# Editing a minibinder against a Roadblock/LC7 domain protein

The target is a Roadblock/LC7 domain-containing protein from Nitrososphaerota, possibly one domain of a longer chain. Its binding site is mostly helical, formed by stretches near both ends of the sequence.

Target sequence: MTNEVSEYQIYDIRCRDALEEDGVRFAGILDETGKVIAGGFKSGITKLEKDEEKFKKFMDRVIDISLRREHDDTLGKLNYISCRRDKIVLLSFPFPITRHVLLISAEPIVNTERLADRILRIFGDSYLFSEWDMKNR

Starting binder, 77 residues: MTVEEFLGTFPQDTEQARELVRLAREYYEIKKKPISKRSFFATAQLMRQKFEAAVAQGLGAAFAEIIRAHNEILRAQ

Folding the sequences together gives this model.
């Protein structure tokens, strides 16, 4: 009873694991509307973009492009998209079954490909139970 | 708490229950770097919950096969 675990709790804990990676500022899972459903900023870190409207519009675009699946049959699944700016590195990872996106922000000093590989290894099995539930709904 | 102490709390009174523990241990060995022990405990607890529900429906072997196949995919990465 008190020991039951949900996929949401697993996602939140995995976000905490991601925040332990060097240079990570934010690790959160967003639904398709841009709502953060798990994770968040590392303690003591605040987002660089303070204008909430500009931030929301940016997040909507990141989510839209991350959830595009029209080329999966030809090019394989989309593993991540990266954006390197002078002050921040952003990584976006679509979940294969749900319409959720894992968003990672990091200091610009990070090696983007190495960080992306580490993040994929942390979250690579997040769809396991969704597959079972779908198959045996 | 160690991983073995944690897994020792799982039922092991049937071959299917013992198989789940073996699969969970294998999963930990694949994932222990990069996930924390806390991540493993939560994941393994959810495996157990779903396994017990599956066994109640006569689907324990099918659930175990999903975990085994998933571990094979993870090991290849």

The site mixes charged target residues, including R14, D17, R121 and D125, with hydrophobic ones such as I10, L128, F129 and W132. The binder meets them with helices 2, 3 and 4 and the loop leading into helix 3.

Every structure and outcome here is a computed prediction, unverified by experiment. Each variant edits the current lead, the best binder so far, beginning with the starting design.

## K31R/A42P

Q: Does K31R/A42P reduce the binder's predicted affinity for the target?

A: Yes, predicted affinity falls sharply. Binder K31, in helix 2, forms a salt bridge with target D125 and hydrogen-bonds to the backbone of target R121. Binder A42 only grazes the target, but a proline there could distort helix 3. The variant has no reliable bound structure, so neither edit can be singled out.

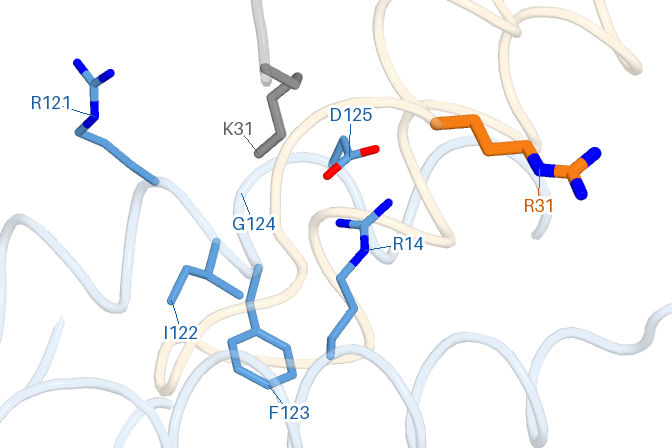
K31R overlaid on the earlier pose, with the old side chain gray, the new one orange, and target residues including R14, R121 and D125 blue. Here and below, any dashes link polar atoms that lie close in one sampled model; the description keeps to bonds found in a majority of the models.

## S39E

Q: Which direction does predicted binding move with S39E?

A: Steeply downward, in the model. Binder S39, in helix 3, hydrogen-bonds to target D17. The variant cannot be placed with confidence, but a likely explanation is that glutamate replaces a small hydrogen-bond donor with a longer side chain whose negative charge repels the aspartate.

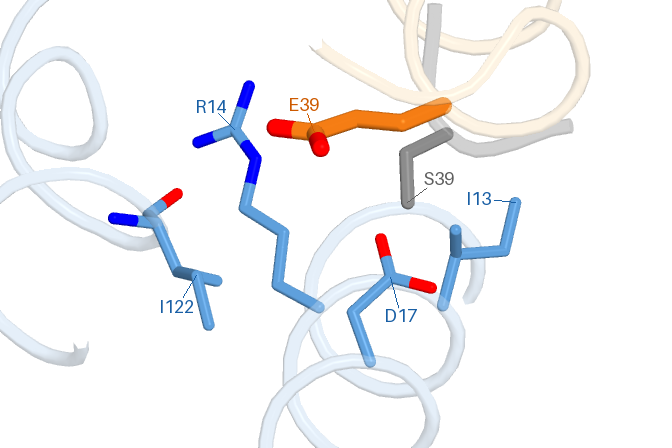
S39E beside target I13, R14 and D17.

## I35S/K50R/I67T

Q: Where does I35S/K50R/I67T land relative to the current lead?

A: Far below it in predicted binding, with no dependable pose. In the lead, binder loop residue I35 rests against target R14 and I122, and binder I67, in helix 4, against target L128. Both become smaller and polar, which may cost hydrophobic contact. K50R keeps the helix 3 charge that pairs with target D133, though it changes the shape.

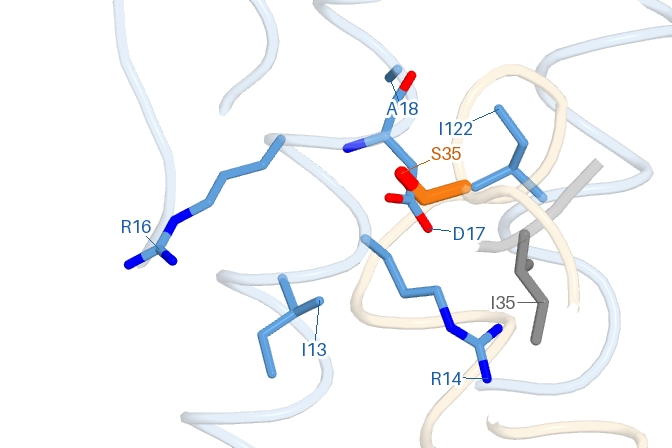
I35S overlaid on the earlier pose, near target R14, D17 and I122.

## T43S/A54G

Q: Would T43S/A54G be expected to raise or lower binding?

A: Lower it, most likely. Each edit removes a methyl group from helix 3. Binder S43 keeps threonine's hydrogen bond to target R14 but loses target F129, and binder G54 loses alanine's contact with target W132. That tryptophan also trades binder A62 for K50 as a partner. Thinner packing around the two aromatic rings may be the cause.

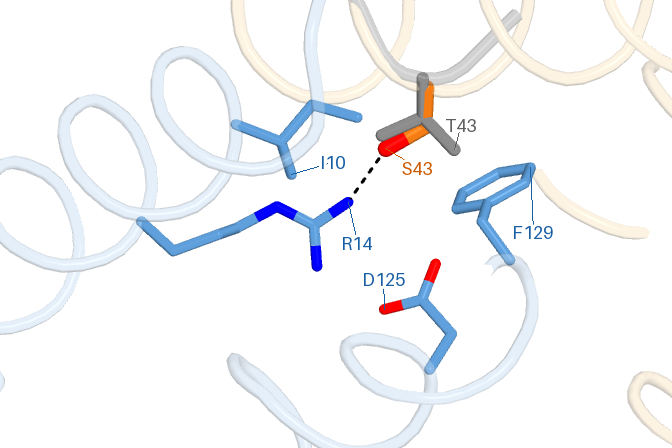
T43S with target I10, R14 and F129.

## S36F/A54G/I66E

Q: Does S36F/A54G/I66E weaken predicted affinity?

A: Yes, computed affinity drops a long way, and no convincing complex emerges. Phenylalanine lacks the hydroxyl that binder loop residue S36 offers target D17. Binder A54 and I66 both lie against target W132, and I66E puts a charge on that hydrophobic face of helix 4. Any of these changes could contribute.

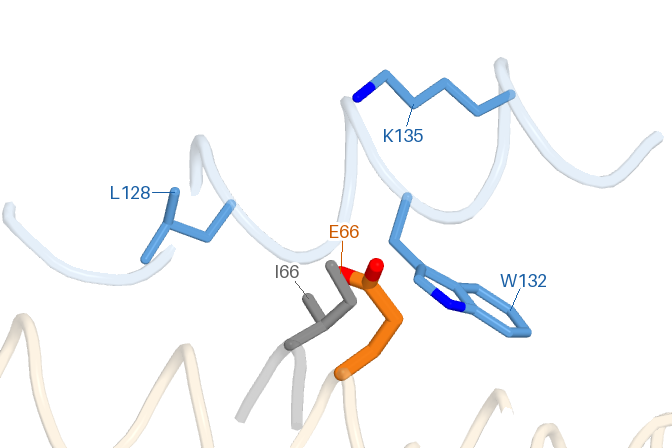
I66E near target L128, W132 and K135.

## K31H/I35L/K50L

Q: Which way does modelled binding go with K31H/I35L/K50L?

A: It is predicted to go sharply down. Binder K31 and K50 form salt bridges with target D125 and D133, respectively, which a mostly neutral histidine and a leucine are unlikely to replace. I35L also reshapes the loop's contact with target I122. This remains inference, since the variant's placement is uncertain.

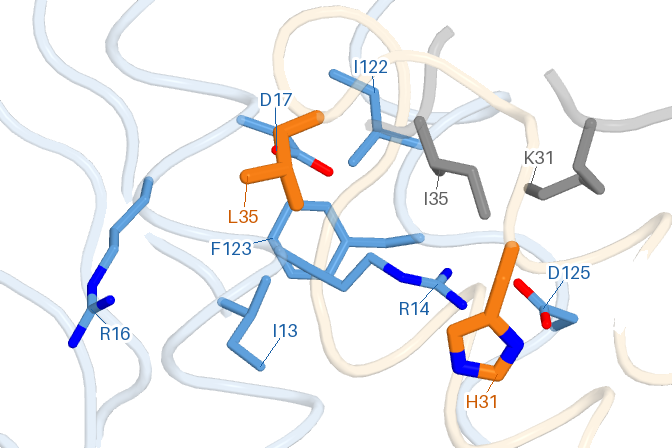
K31H and I35L overlaid on the earlier pose, near target R14, I122 and D125.

## Y27R/F63L/I67A

Q: Where does Y27R/F63L/I67A stand against the current lead?

A: Far below it, by prediction, and without a trustworthy bound structure. Binder Y27, in helix 2, hydrogen-bonds to both target R14 and D125. Arginine might suit the aspartate but would repel the target's arginine. In helix 4, the other edits shrink the side chains that meet target W132 and L128.

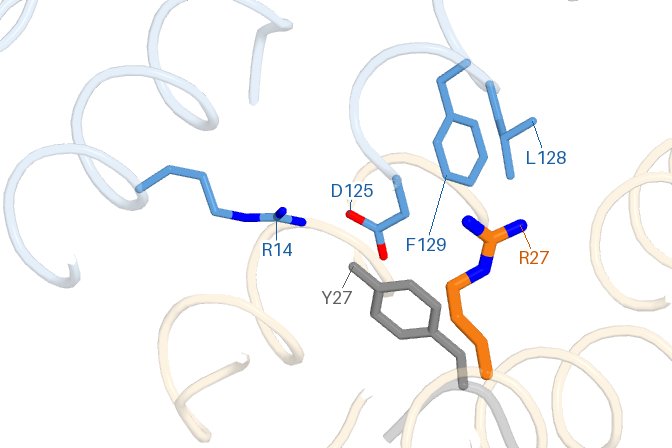
Y27R with target R14, D125, L128 and F129.

## Y27L/I35M/F63L

Q: Should Y27L/I35M/F63L be expected to raise or lower binding?

A: Lower it greatly, the prediction says. Leucine cannot make binder Y27's hydrogen bonds, methionine puts a more flexible chain in the loop, and F63L removes an aromatic neighbor of target W132. No clear binding arrangement emerges to show which matters most.

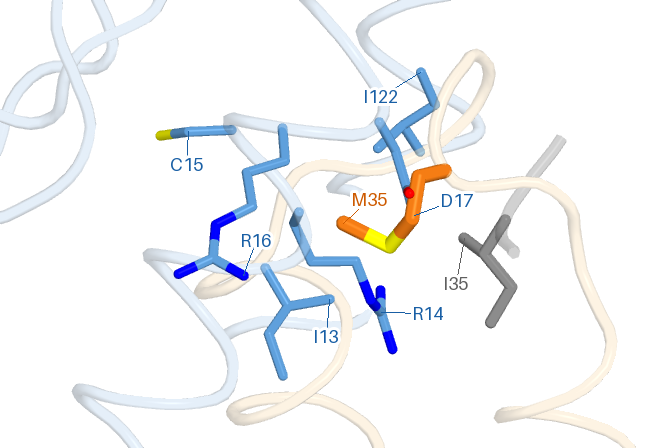
I35M overlaid on the earlier pose, beside target R14, D17 and I122.

## S39Y/M47V/I66L

Q: Does S39Y/M47V/I66L reduce computed affinity?

A: Yes, predicted affinity decreases heavily, and the binder's position is unresolved. Tyrosine may be too large for the spot where binder S39 meets target D17. In the same helix, valine may fall short of target F129, which binder M47 reaches, while I66L changes the branching beside target W132.

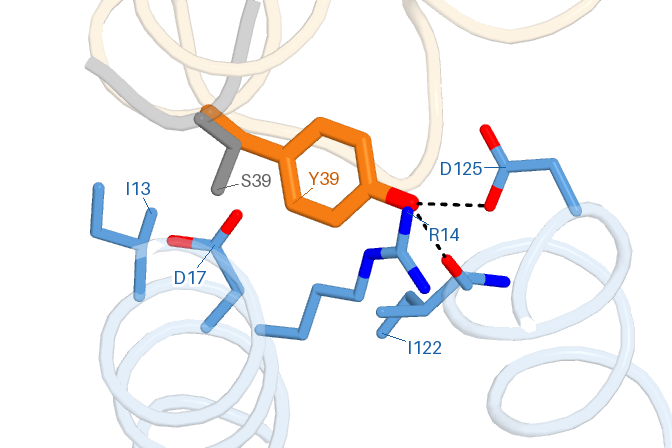
S39Y near target I13, R14 and D17.

## K33Y/L59K

Q: Which direction does predicted binding take with K33Y/L59K?

A: Upward in the model, so both edits enter the current lead. Binder loop position 33 has no lasting target contact as lysine or tyrosine. In helix 4, binder L59 sits against target W132, whereas K59 only brushes target W132 and N136. These contacts do not explain the gain.

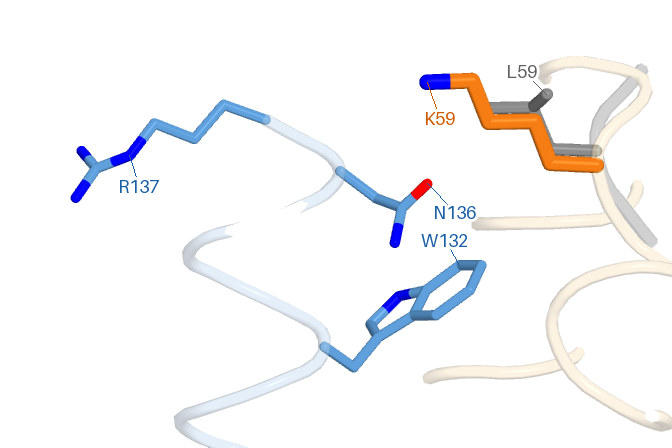
L59K beside target W132, N136 and R137.

## A42Q/L46M/Q77M

Q: Where does A42Q/L46M/Q77M land relative to the current lead?

A: Below it in predicted binding. In helix 3, binder Q42 reaches target I13, and binder M46 keeps leucine's contacts with target V5, E7, I10 and F129 while adding S6. At the binder's tail, M77 meets target L120, and its backbone hydrogen-bonds to target R121. The added contacts leave the decline unexplained, a reminder that touching more of the target need not help.

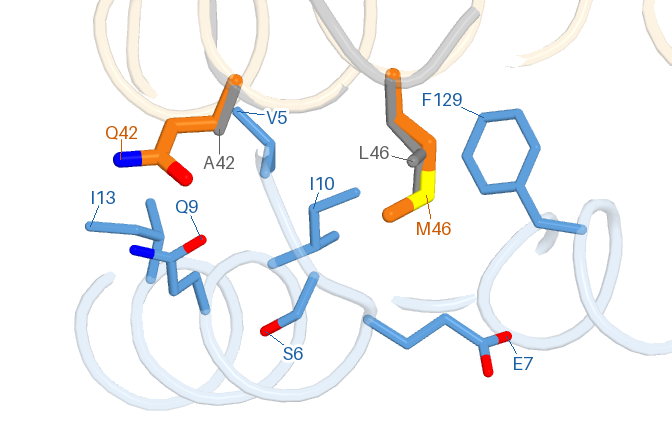
L46M and A42Q with target V5, I10, I13 and F129.

## Y27D/L46N

Q: Would Y27D/L46N be expected to strengthen or weaken binding?

A: Weaken it considerably, by prediction. Binder D27 loses tyrosine's hydrogen bonds to target R14 and D125 and sits near the latter's like charge. Binder N46 hydrogen-bonds to the backbone of target V5 but gives up target E7 and F129. Binder K31 also loses its bond to the backbone of target R121. Repulsion and reduced packing plausibly combine.

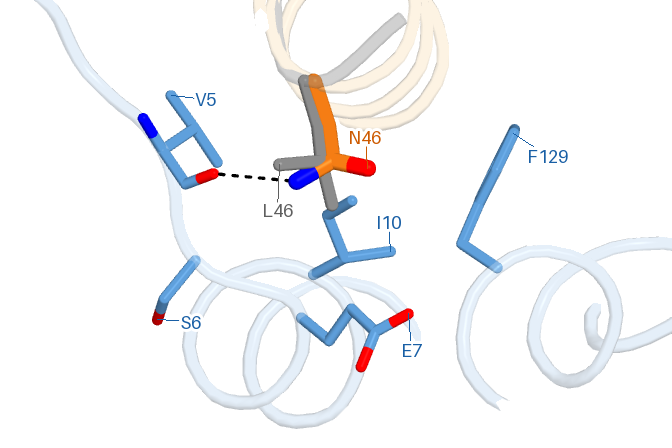
L46N among target V5, E7, I10 and F129.

## I35Y

Q: Does I35Y reduce the binder's predicted affinity?

A: Yes, modelled affinity decreases. Binder Y35 stays against target R14 and adds a hydrogen bond to it, but loses isoleucine's contact with target I122. Although some contacts appear elsewhere, this position seems to prefer a compact hydrophobic side chain that meets both target residues.

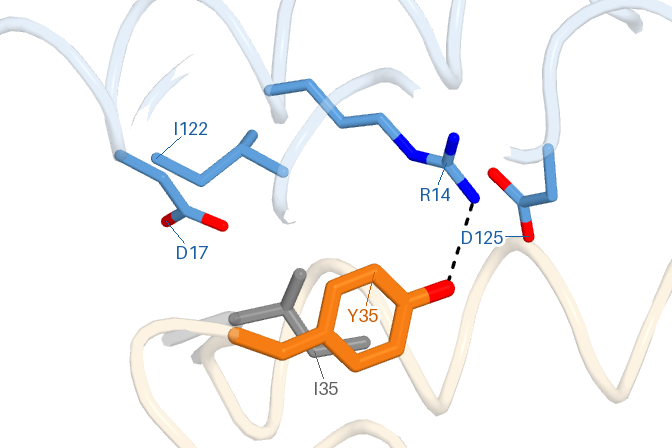
I35Y with target R14, D17, I122 and D125.

## L46T/H70A

Q: Which way does computed binding move with L46T/H70A?

A: Downward, according to the prediction. Binder T46 retains target I10 and F129 and hydrogen-bonds to the backbone of target V5, but loses leucine's packing against target V5 and E7. In helix 4, binder H70 lies against target D125 and L128, while alanine scarcely reaches the latter. Either shortening could be responsible.

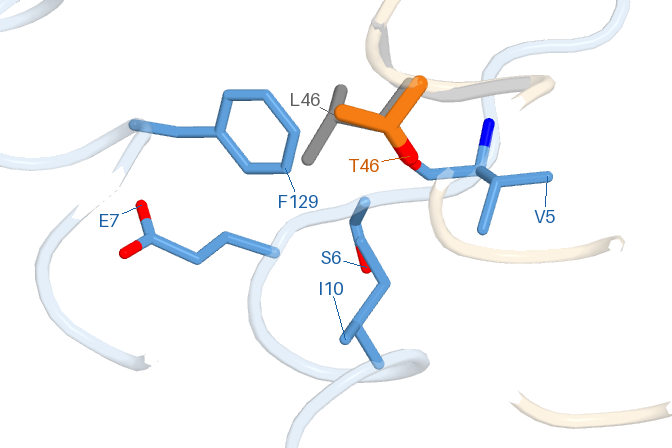
L46T beside target V5, E7, I10 and F129.

## L46T

Q: Where does L46T alone land relative to the current lead?

A: Far below it in the model. Binder T46 makes the same contacts as in the previous variant, suggesting that a backbone hydrogen bond does not make up for threonine's shorter reach. The contacts do not show why the penalty is milder alongside H70A.

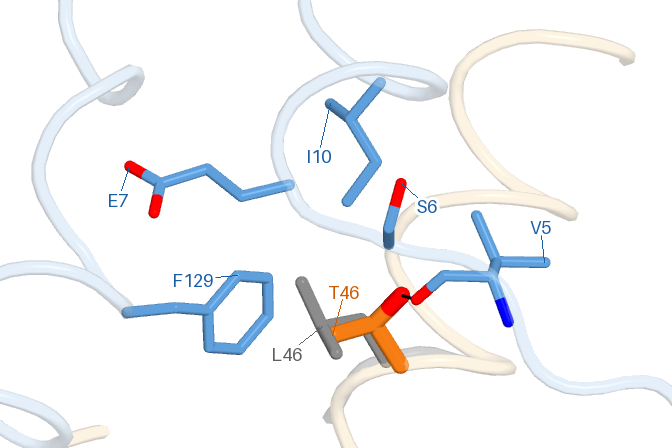
L46T with target V5, S6, E7, I10 and F129.

## P34Y

Q: Would P34Y be expected to raise or lower binding?

A: Raise it, most likely, and the edit joins the current lead. Binder P34, in the loop, touches target R121 and I122. Tyrosine instead lies against target R118 and R121 and hydrogen-bonds to the latter, while the backbone of binder Y33 gains a bond to target R118. Aromatic rings pair well with arginine's flat, charged end, and removing proline may also let the loop adjust.

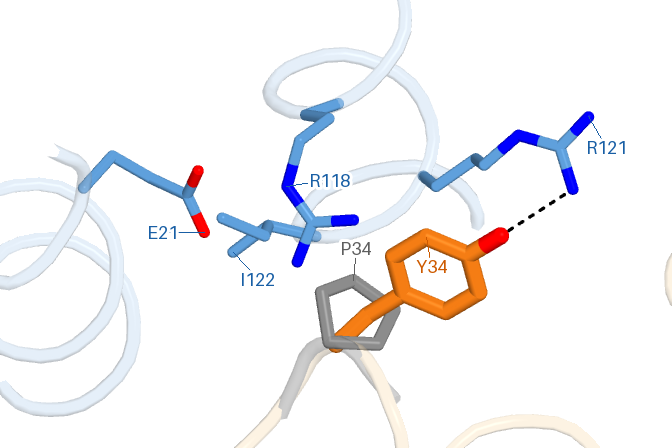
P34Y near target E21, R118, R121 and I122.

## Y33D/A54G/I66Y

Q: Does Y33D/A54G/I66Y reduce predicted affinity?

A: No, computed affinity increases, and all three edits are carried forward. Binder Y66 keeps isoleucine's contact with target W132 and adds both packing against target L128 and a hydrogen bond to its backbone. Binder D33 retains the backbone bond to target R118, whose charge it may complement. Binder G54 again lets go of target W132, so that contact seems dispensable here. The tyrosine is a plausible contributor, but no variant isolates it.

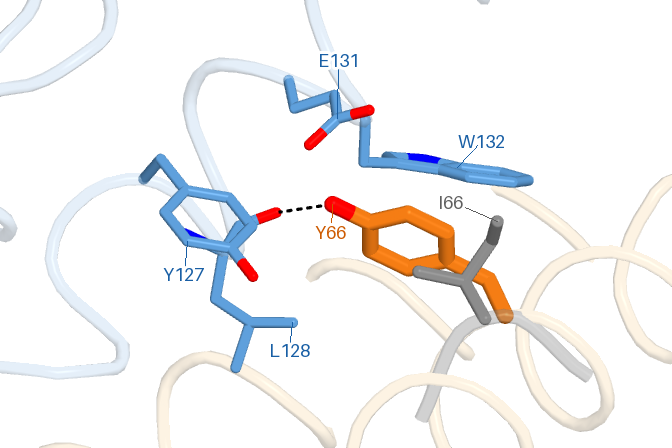
I66Y with target Y127, L128, E131 and W132.

## L46V/A62F/Y66K

Q: Which direction does predicted binding move with L46V/A62F/Y66K?

A: Downward, as modelled. Binder V46 holds target I10 and F129 but trades target E7 for V5. In helix 4, binder F62 meets target N136 in place of W132, which binder K66 only skims. Binder positions 66 and 67 both lose target L128. A looser fit on this hydrophobic patch may matter, as may the shorter side chain at 46.

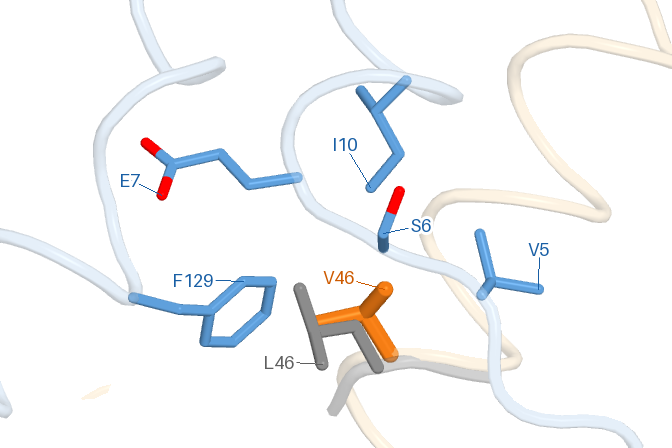
L46V among target V5, E7, I10 and F129.

## A42V/L46K/Q77K

Q: Where does A42V/L46K/Q77K stand against the current lead?

A: About on par in predicted binding, so the lead is unchanged. Binder K46 lies against target V5, I10 and F129 and hydrogen-bonds to the backbone of V5, its long hydrocarbon stem perhaps standing in for leucine. Binder V42 makes only glancing contact, and binder K77 keeps the backbone bond that glutamine makes to target R121.

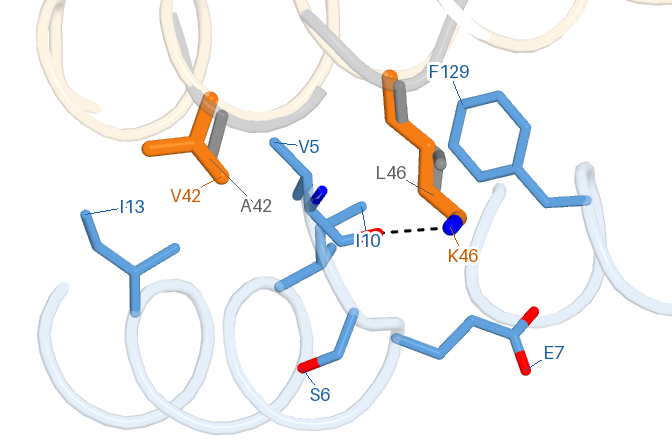
L46K and A42V with target V5, I10, I13 and F129.

## The final design

The best design is the Y33D/A54G/I66Y variant. It differs from the start by K33D/P34Y/A54G/L59K/I66Y and is predicted to bind far better, with a confidently modelled interface.

Final sequence: MTVEEFLGTFPQDTEQARELVRLAREYYEIKKDYISKRSFFATAQLMRQKFEAGVAQGKGAAFAEYIRAHNEILRAQ

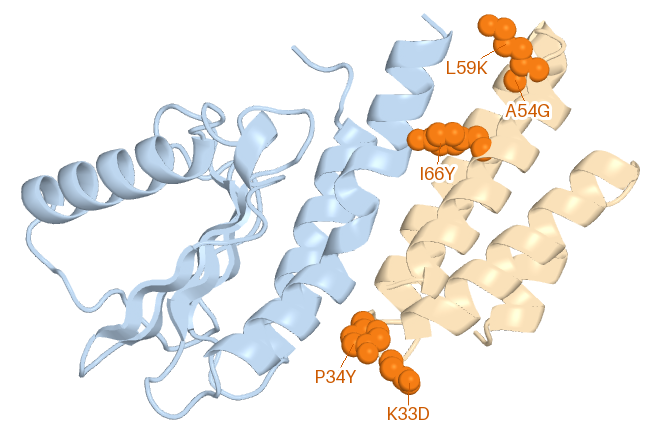
The whole final complex, with the target pale blue, the binder pale orange, and side chains that differ from the start as orange spheres.

## What this target wants from a binder

Around target R14, D17 and D125, the predictions favor keeping the original polar network: tyrosine at binder position 27, lysine at 31, and small hydroxyl-bearing residues at 36, 39 and 43. Of these, only 39 is tested alone. In the binder's loop, they favor isoleucine at 35, against target R14 and I122, and tyrosine at 34, against target R118 and R121.

Over target I10 and F129, they favor a side chain with hydrocarbon reach at binder position 46. Leucine serves and lysine appears tolerated, though length is no guarantee, since the variant containing methionine falls behind. Binder M47 and K50 also cover target F129, with the lysine pairing with target D133. Target L128 and W132 appear best served by a largely hydrophobic and aromatic face on helix 4, made of binder A62, F63, Y66, I67 and H70.

The clearest binder edits to avoid, by prediction, are S39E, L46T and I35Y. Combined edits also caution against an acid at 27, bulk at 36 or 39, proline at 42, and a charge at 66.